# Side-chain recognition of a Salinivibrio protein by an antibody Fv

The target was a maltose acetyltransferase domain-containing protein from Salinivibrio, possibly a single domain of it.

Target sequence: MTEFEKMQRGLPYCPADQELTLFRYAARRLCQQFNRLDPEDASSLNIVTTKLFAHIGDNVEIDAPFFCHYGMNIGIGSNVSVGPNCTILDGAHVSVGDNVSIGPTLGSIPRAIAYYR

Starting Fv, with heavy (HC) and light (LC) chains each numbered sequentially: VH: EVQLVESGGGLVQPGGSLRLSCAASGFTLSDLYMHWVRQAPGKGLEWVASISTEYDYTSYADSVKGRFTISADTSKNTAYLQMNSLRAEDTAVYYCARPSDDQIYVLWAIYLAYWGQGTLVTVSS VL: DIQMTQSPSSLSASVGDRVTITCRASQSIYEKSLAWYQQKPGKAPKLLIYSASTLQSGVPSRFSGSRSGTDFTLTISSLQPEDFATYYCQQSYRLLVLTFGQGTKVELK

A model of the two together, with the target as the first chain:
Amino acid sequence: MTEFEKMQRGLPYCPADQELTLFRYAARRLCQQFNRLDPEDASSLNIVTTKLFAHIGDNVEIDAPFFCHYGMNIGIGSNVSVGPNCTILDGAHVSVGDNVSIGPTLGSIPRAIAYYR
Amino acid sequence: EVQLVESGGGLVQPGGSLRLSCAASGFTLSDLYMHWVRQAPGKGLEWVASISTEYDYTSYADSVKGRFTISADTSKNTAYLQMNSLRAEDTAVYYCARPSDDQIYVLWAIYLAYWGQGTLVTVSS
Amino acid sequence: DIQMTQSPSSLSASVGDRVTITCRASQSIYEKSLAWYQQKPGKAPKLLIYSASTLQSGVPSRFSGSRSGTDFTLTISSLQPEDFATYYCQQSYRLLVLTFGQGTKVELK
């Protein structure tokens, strides 16, 4: 069982694994692109967040800067607002439900900040 | 225009070696992202190997691991597949393929937008 | 390791028919990990659909893709003469690892 498979199943895993490290580098590049985009360029921002997250619903606004470890472990519902300086350390699955507002400077929470299902 | 051109196919005896090349043109990124996919006569598509020079990472199908080596020369915009210890079951058309530049940002979602026309490798006595 | 099983392995159809091809993943994968390809005899494969349901540029709108759980479906709403070909699904859920389904041949009835 690979470290990626362990992570996906919620088992203990080694974050220093090469496959996991490369996934984090790819997510960091997408976050860097997002954080450098013009905040008024909504279509480009949405393209990047669509590539970054496992799922993203409609009417989602995320204010830069934003950071996450993998992106692929994050699902975001619809009608979500995320203030600046949000960091999601998604070493496990993180779900942000519908109709959620996340305030600015919420940067150190290792799991989902708000959850509606 | 974007193009991928394979070369180096031919007839080789079991236990022999062959080196395939895939020359890419028309792409804007300096790093190479390349995949080899083969198709045995009358059979389906089988992934063989992948390389990303950006991440200095290679991967191989179990059927070729230890016998094949994928490599790249970014200065020539060319990827290579060194095939050693060839077997009859390696007989196939070998394609190189890759994503478009705007589809490379996600390493866990690979879409082969561009394909070469293939080069035939025949392994027989 | 994730395996992709296509069904049917072949089908016969007439021009104008609605054609449905299913690809089942051996475990749950993200929609973004799945693509569909068309291949005609003697030609390289052609990307039709990526991210399970997004049409590649230049692909006719009669092609569509969808997901239900671990089942992914390619649909041709009204089959055209140029659509007689073999179709493959492909997943890429792991880092730089690809797996193709075994293919589905669509033939003229």
């Amino acid at each position: 069982m690979t470290e990626f498979e362990k992570m996906q199943r919620g088992l203990p895993y080694c974050p220093a694994d090469q496959e996991l490290t490369l996934f984090r580098y790819a997510a960091r590049r997408l976050c860097q692109q997002f954080n450098r985009l013009d905040p008024e360029d909504a279509s480009s921002l949405n393209i990047v967040t669509t590539k970054l997250f496992a799922h993203i619903g409609d009417n989602v606004e995320i204010d830069a800067p934003f950071f996450c470890h993998y992106g692929m472990n994050i699902g975001i519902g619809s009608n979500v607002s995320v203030g600046p300086n949000c960091t999601i350390l998604d070493g496990a699955h993180v779900s942000v439900g519908d109709n959620v507002s996340i305030g600015p400077t919420l940067g150190s929470i290792p799991r989902a900040i708000a959850y509606y299902r | 225009e974007v193009q991928l051109v394979e070369s180096g196919g031919g007839l080789v005896q079991p236990g022999g070696s062959l080196r395939l090349s895939c020359a890419a043109s028309g792409f804007t990124l300096s790093d190479l992202y390349m995949h080899w996919v083969r198709q045995a006569p009358g059979k389906g598509l089988e992934w063989v190997a992948s390389i990303s020079t950006e991440y200095d990472y290679t991967s191989y199908a179990d059927s070729v691991k230890g016998r094949f080596t994928i490599s790249a020369d970014t200065s020539k915009n060319t990827a290579y597949l060194q095939m050693n210890s060839l077997r009859a079951e390696d007989t196939a058309v070998y394609y190189c393929a890759r994503p478009s530049d705007d589809q490379i940002y996600v390493l866990w979602a690979i879409y082969l937008a561009y394909w070469g026309q293939g080069t035939l490798v025949t392994v027989s006595s | 390791d994730i395996q992709m099983t296509q069904s049917p392995s072949s089908l016969s159809a007439s021009v104008g028919d609605r054609v449905t091809i299913t690809c089942r993943a051996s475990q749950s994968i993200y929609e973004k990990s799945l693509a569909w390809y068309q291949q005609k005899p003697g030609k390289a494969p052609k990307l039709l659909i990526y991210s399970a349901s997004t049409l590649q540029s230049g692909v006719p709108s009669r092609f569509s893709g969808s997901r239900s759980g671990t089942d992914f479906t390619l649909t041709i709403s009204s089959l055209q003469p140029e659509d007689f070909a073999t179709y493959y699904c492909q997943q890429s859920y792991r880092l730089l690892v690809l797996t193709f389904g075994q293919g589905t041949k669509v033939e003229l009835k």

All structures and binding effects described here were predicted by computation, not measured by experiment.

## Round 1: HC V106I

HC V106, in CDR-H3, rested against target K51 and was lengthened to isoleucine. Predicted binding was essentially unchanged, and valine was kept. Isoleucine met the same lysine, suggesting that its extra carbon was tolerated but added little.

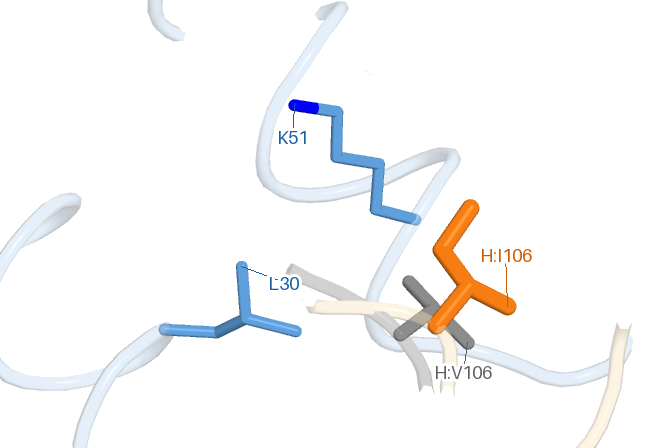
HC V106I near target L30 and K51, with the old side chain gray, the new one orange and target residues blue. These views use one predicted model apiece and draw its polar contacts as dashes; the description keeps to bonds found in a majority of the models.

## Round 2: HC Q103W

HC Q103, in CDR-H3, had no consistent contact with the target. Its tryptophan variant outperformed the starting design in silico and became the parent. The indole lay against target K51, while HC Y105 gained contact with target R29. A broad ring can cover the hydrocarbon stem of a lysine, which may explain the gain.

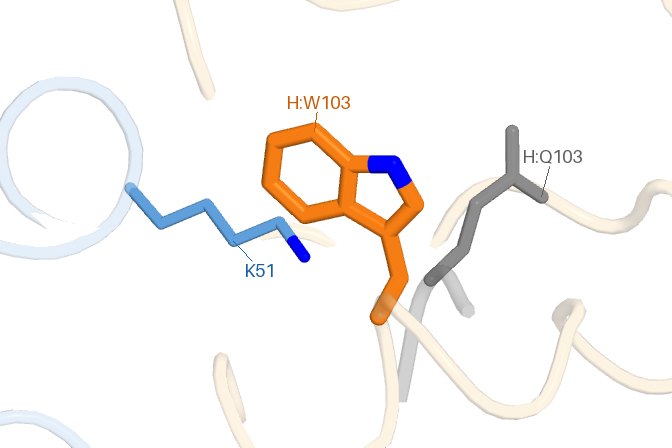
HC Q103W beside target K51.

## Round 3: HC Y105T

Threonine replaced HC Y105, a CDR-H3 residue that lay across target R29, L30 and Q33. The variant was far less likely to bind, by the model, and was discarded. It could not be placed reliably on the target, so its contacts were unknown. A short, branched side chain probably could not span the surface that tyrosine had covered.

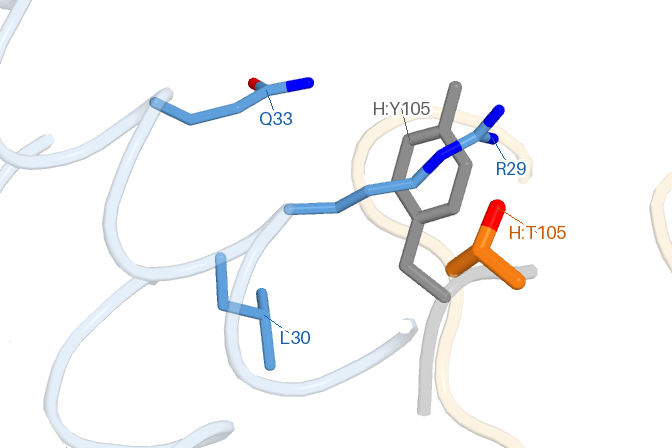
HC Y105T with target R29, L30 and Q33.

## Round 4: LC R94E

In CDR-L3, LC R94 touched target T2 and F4 and formed a salt bridge with target E19. Reversing its charge reduced predicted binding, so arginine stayed. Glutamate still met F4, but lost the salt bridge and sat near target E5. Although HC Y55 and Y57 gained hydrogen bonds elsewhere, these apparently did not offset placing a negative charge in an acidic patch.

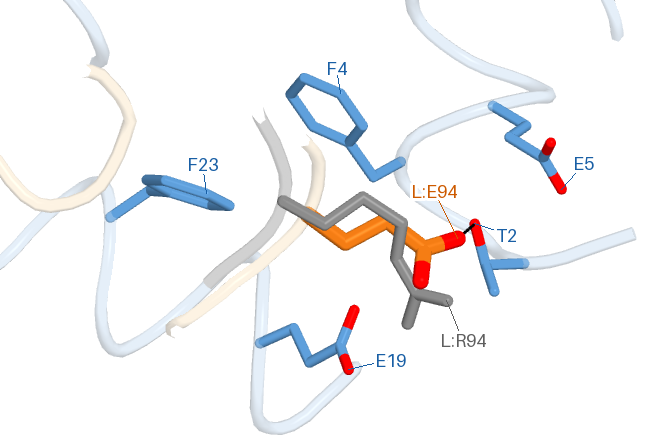
LC R94E among target T2, F4, E5, E19 and F23.

## Round 5: LC L95S

LC L95, also in CDR-L3, nestled against target E19, L22 and F23, with a backbone hydrogen bond to E19. The serine variant underperformed badly in silico and was dropped. The backbone bond and the F23 contact survived, but side-chain packing with E19 and L22 did not. Leucine's nonpolar bulk therefore seemed important on this helix face.

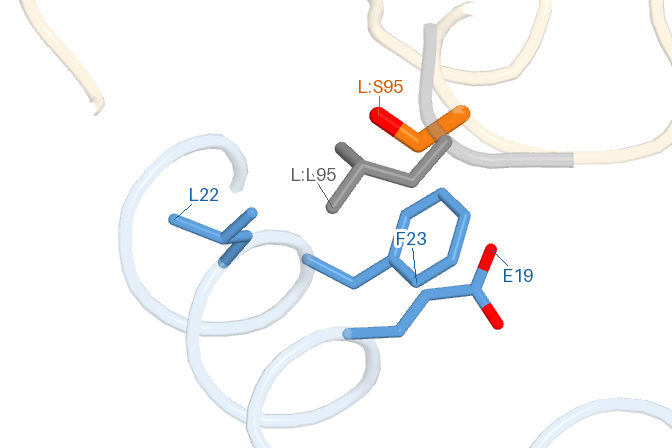
LC L95S facing target E19, L22 and F23.

## Round 6: HC L29I, L32Y, W103E and Y105D

HC L29 and L32, in CDR-H1, did not engage the target, whereas HC W103 touched target K51 and HC Y105 covered target R29, L30 and Q33. With all four replaced, predicted binding was reduced, and the parent stood.

The CDR-H1 positions remained out of contact. HC E103 met target I47, and HC D105 only grazed target K51. Acids seemed poor substitutes for the rings despite the basic residues nearby, though no single substitution could be blamed.

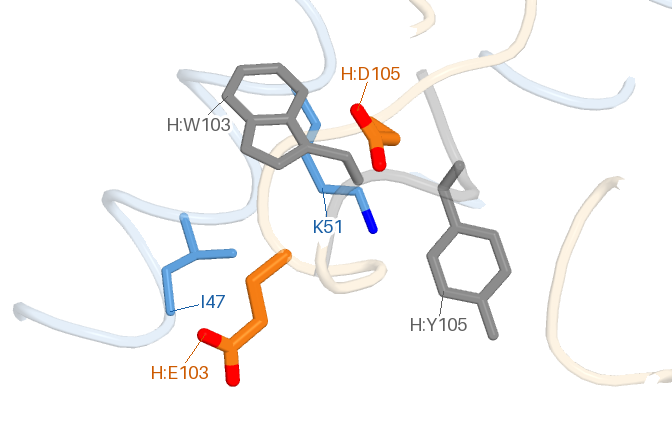
HC Y105D and W103E near target I47 and K51, with the old binder laid onto the new pose.

## Round 7: HC Y55F, Y105H and L107I, with LC Y93F

HC Y55, in CDR-H2, touched target L22. In CDR-H3, HC Y105 met target R29, L30 and Q33, and HC L107 met target F23 and A26. LC Y93, in CDR-L3, lay against target F4 and Q8 and hydrogen-bonded to Q8.

Substituting all four sharply reduced predicted binding, and the set was rejected. No dependable complex emerged. Shrinking the ring at HC 105, reshaping HC 107 or removing the LC 93 hydroxyl might have contributed, but the effects could not be separated.

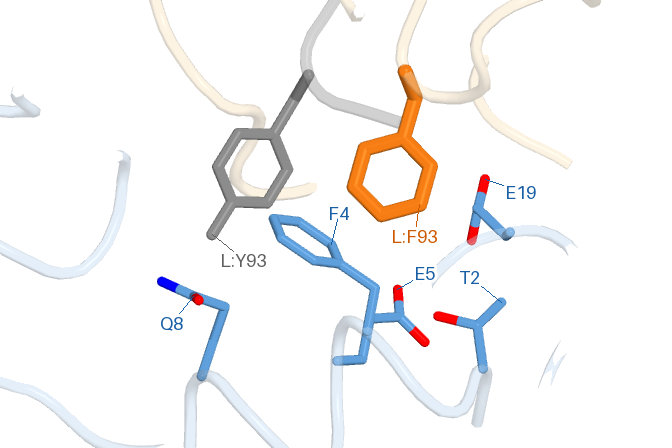
LC Y93F with target T2, F4, E5, Q8 and E19.

## Round 8: HC Y55R

HC Y55, the CDR-H2 residue leaning on target L22, was changed to arginine. By the model, this variant was less likely to bind, and it was set aside. Arginine still reached L22 but brought a positive charge close to target R29, making repulsion a plausible cause.

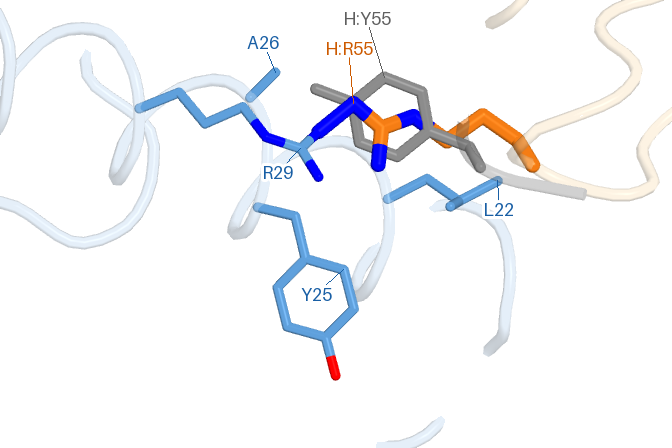
HC Y55R beside target L22, Y25, A26 and R29.

## Round 9: HC Y55F

The same tyrosine, in contact with target L22, was next changed to phenylalanine alone. Predicted binding improved, giving a new parent. The ring now met target Y25 and A26 as well as L22, and HC D102 gained a salt bridge with target K51. Without its hydroxyl, the ring probably settled better on this largely nonpolar patch. The result also suggested that Y55F alone did not account for the loss in round 7.

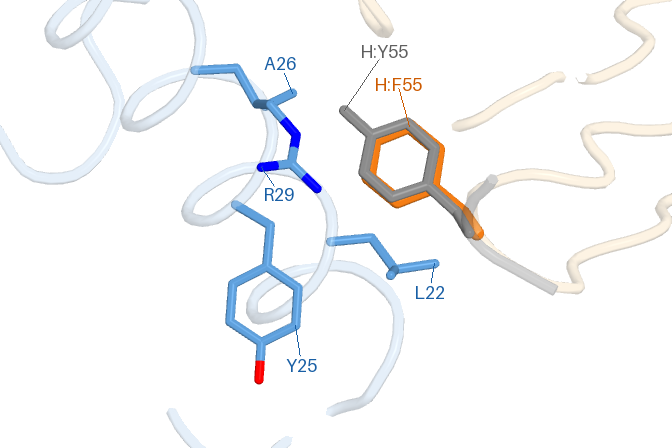
HC Y55F beside target L22, Y25, A26 and R29.

## Round 10: HC D102S

HC D102, in CDR-H3, held target K51 through a backbone hydrogen bond and a salt bridge. With serine there, the design was much less likely to bind, by the model, so aspartate was retained. Only the backbone bond remained, which pointed to the charge pair as valuable in this parent.

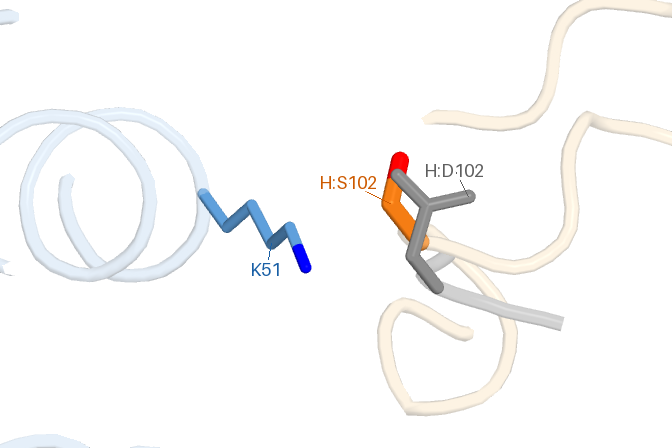
HC D102S next to target K51.

## Round 11: HC S100D

Aspartate replaced HC S100, a CDR-H3 residue that stood clear of the target. The variant underperformed in silico and was not kept. Aspartate also stayed clear, so the contacts did not explain the loss.

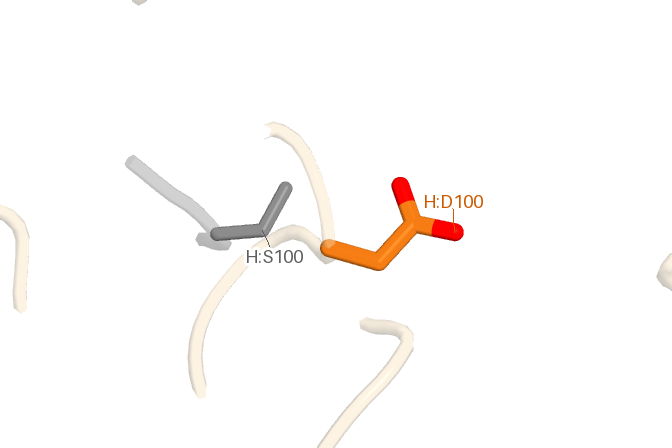
HC S100D, with no target residue close enough to be drawn.

## Round 12: HC E54S

HC E54, in CDR-H2, formed a salt bridge with target R29. Changing it to serine reduced predicted binding, and the parent stayed. A backbone-mediated hydrogen bond to R29 appeared, and HC F55 also touched that arginine, but these apparently did not repay the lost charge pairing.

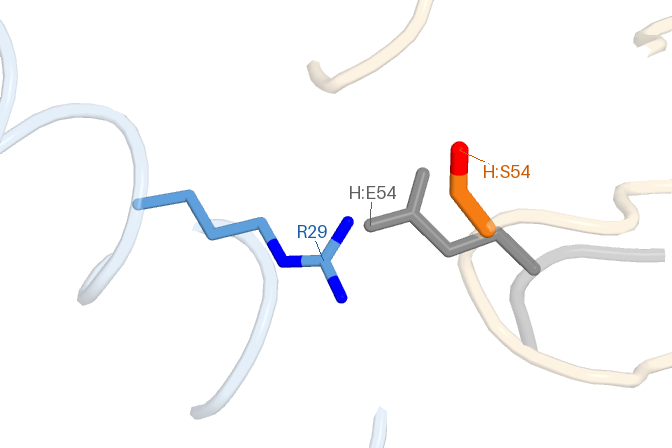
HC E54S next to target R29.

## Round 13: HC F55M

HC F55 covered target L22, Y25 and A26. Its methionine variant underperformed the parent in silico and was discarded. Of those partners, methionine kept only L22, and the salt bridge from HC D102 to target K51 disappeared. A flexible chain may have fitted this patch less well than the ring.

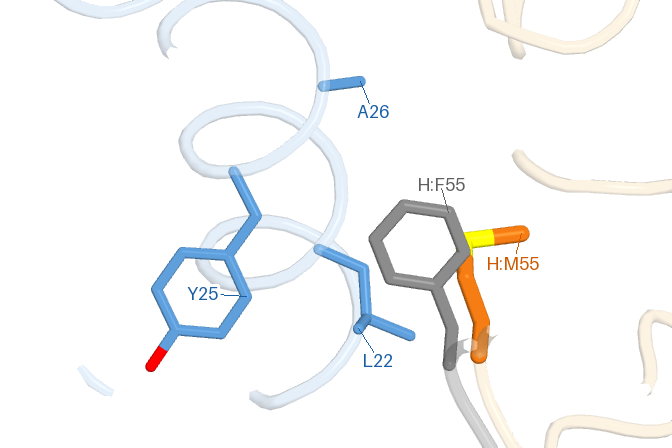
HC F55M with target L22, Y25 and A26.

## Round 14: LC Y30V

LC Y30, in CDR-L1, touched target Q8, A54 and M72, and hydrogen-bonded to Q8, N73 and the M72 backbone. Replacing it with valine improved predicted binding, and the variant became the parent.

Valine made no lasting target contact. LC K32 now rested on target A54, while losing hydrogen bonds to the target backbone at F53 and A54, and LC Y93 reached target M72. Removing the ring may have let its neighbors settle, but the contacts did not clearly explain the gain.

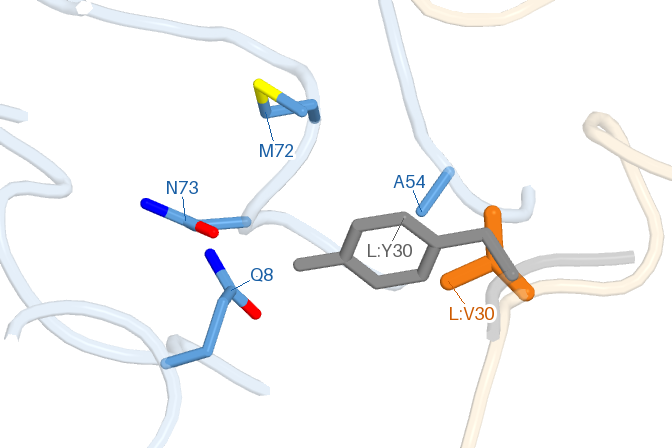
LC Y30V near target Q8, A54, M72 and N73.

## Round 15: HC T28S

HC T28, in CDR-H1, lay outside the interface and was trimmed to serine. Predicted binding stayed about the same, and threonine was kept. Serine did not engage the target either, consistent with a position of little consequence.

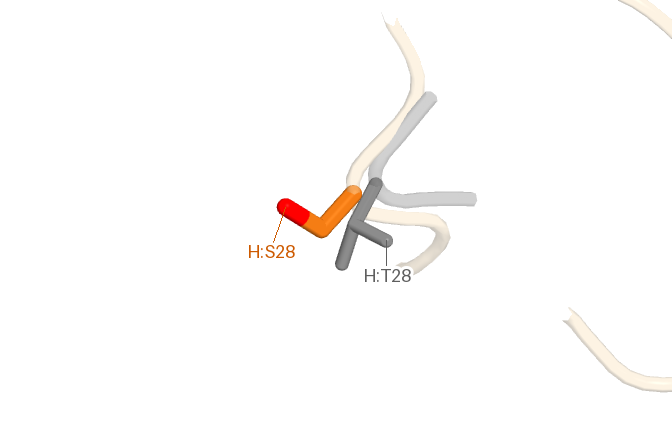
HC T28S, with no target residue near enough to be shown.

## Round 16: HC E54W

HC E54, the salt-bridge partner of target R29, was changed to tryptophan. The variant underperformed by a wide margin in silico and was rejected. The indole lay against R29 without pairing its charge, and HC Y105 lost contact with target L30. As with serine, losing the acid probably hurt, and the added bulk may have disturbed nearby packing.

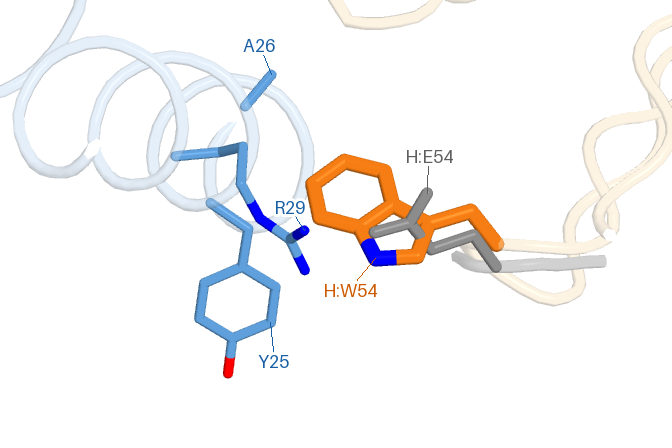
HC E54W near target Y25, A26 and R29.

## Round 17: HC Y33P, F55I, I104Q and Y111S

HC F55 lay on target L22, Y25 and A26, while HC Y33 in CDR-H1 and HC I104 and Y111 in CDR-H3 had no regular target partners. With all four substituted, the design was more likely to bind, by the model, and the set was carried forward.

HC Q104 lay along target K51 and hydrogen-bonded to it. HC I55 only brushed target L22 and R29, and HC P33 and S111 remained out of contact. LC Q27 gained a hydrogen bond to target R9, and LC K32 regained one to the target F53 backbone. The salt bridges of HC E54 and D102 were lost, as was the contact of HC W103 with K51. The new hydrogen bonds may have compensated, but no single substitution could be credited.

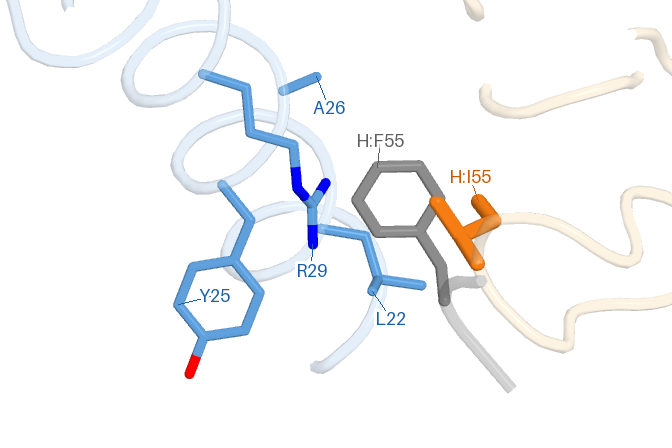
HC F55I with target L22, Y25, A26 and R29.

## The resulting design

The round 17 variant was the best overall and far outperformed the starting Fv in silico, with a confidently predicted interface. It carried HC Y33P, Y55I, Q103W, I104Q and Y111S, together with LC Y30V.

Final sequence: VH: EVQLVESGGGLVQPGGSLRLSCAASGFTLSDLPMHWVRQAPGKGLEWVASISTEIDYTSYADSVKGRFTISADTSKNTAYLQMNSLRAEDTAVYYCARPSDDWQYVLWAISLAYWGQGTLVTVSS VL: DIQMTQSPSSLSASVGDRVTITCRASQSIVEKSLAWYQQKPGKAPKLLIYSASTLQSGVPSRFSGSRSGTDFTLTISSLQPEDFATYYCQQSYRLLVLTFGQGTKVELK

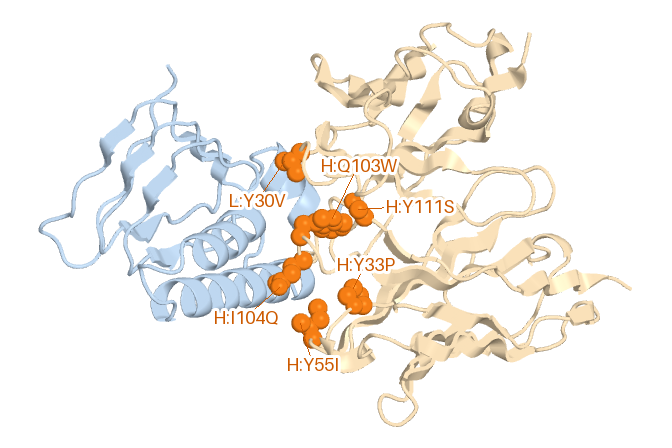
The whole final complex, with the target pale blue, the binder pale orange and side chains that differ from the start as orange spheres.

## What the predictions favored

The predictions favored nonpolar and aromatic side chains on the target helix bearing L22, F23 and A26, supplied by LC L95 and HC Y57, L107 and W108. At the acidic patch around target E19, they favored a positive charge at LC 94, with LC Y93 alongside engaging target F4 and Q8. Target K51 was met by packing from HC V106 and a hydrogen bond from HC Q104, while LC K32 bonded to the nearby target backbone. Of these binder positions, only LC 94, LC 95 and HC 106 were varied alone.

Single substitutions also favored acids at HC 54 and 102, large rings at HC 103 and 105, and phenylalanine at HC 55. These preferences may depend on context, since none of those positions was a main contact in the final model. At LC 30, a small valine was preferred to a well-connected tyrosine.

The changes to avoid, by these predictions, were placing like charges near target E5 or R29, shrinking LC L95 or HC Y105 to small polar residues, removing either HC acid on its own, and adding an acid at HC 100.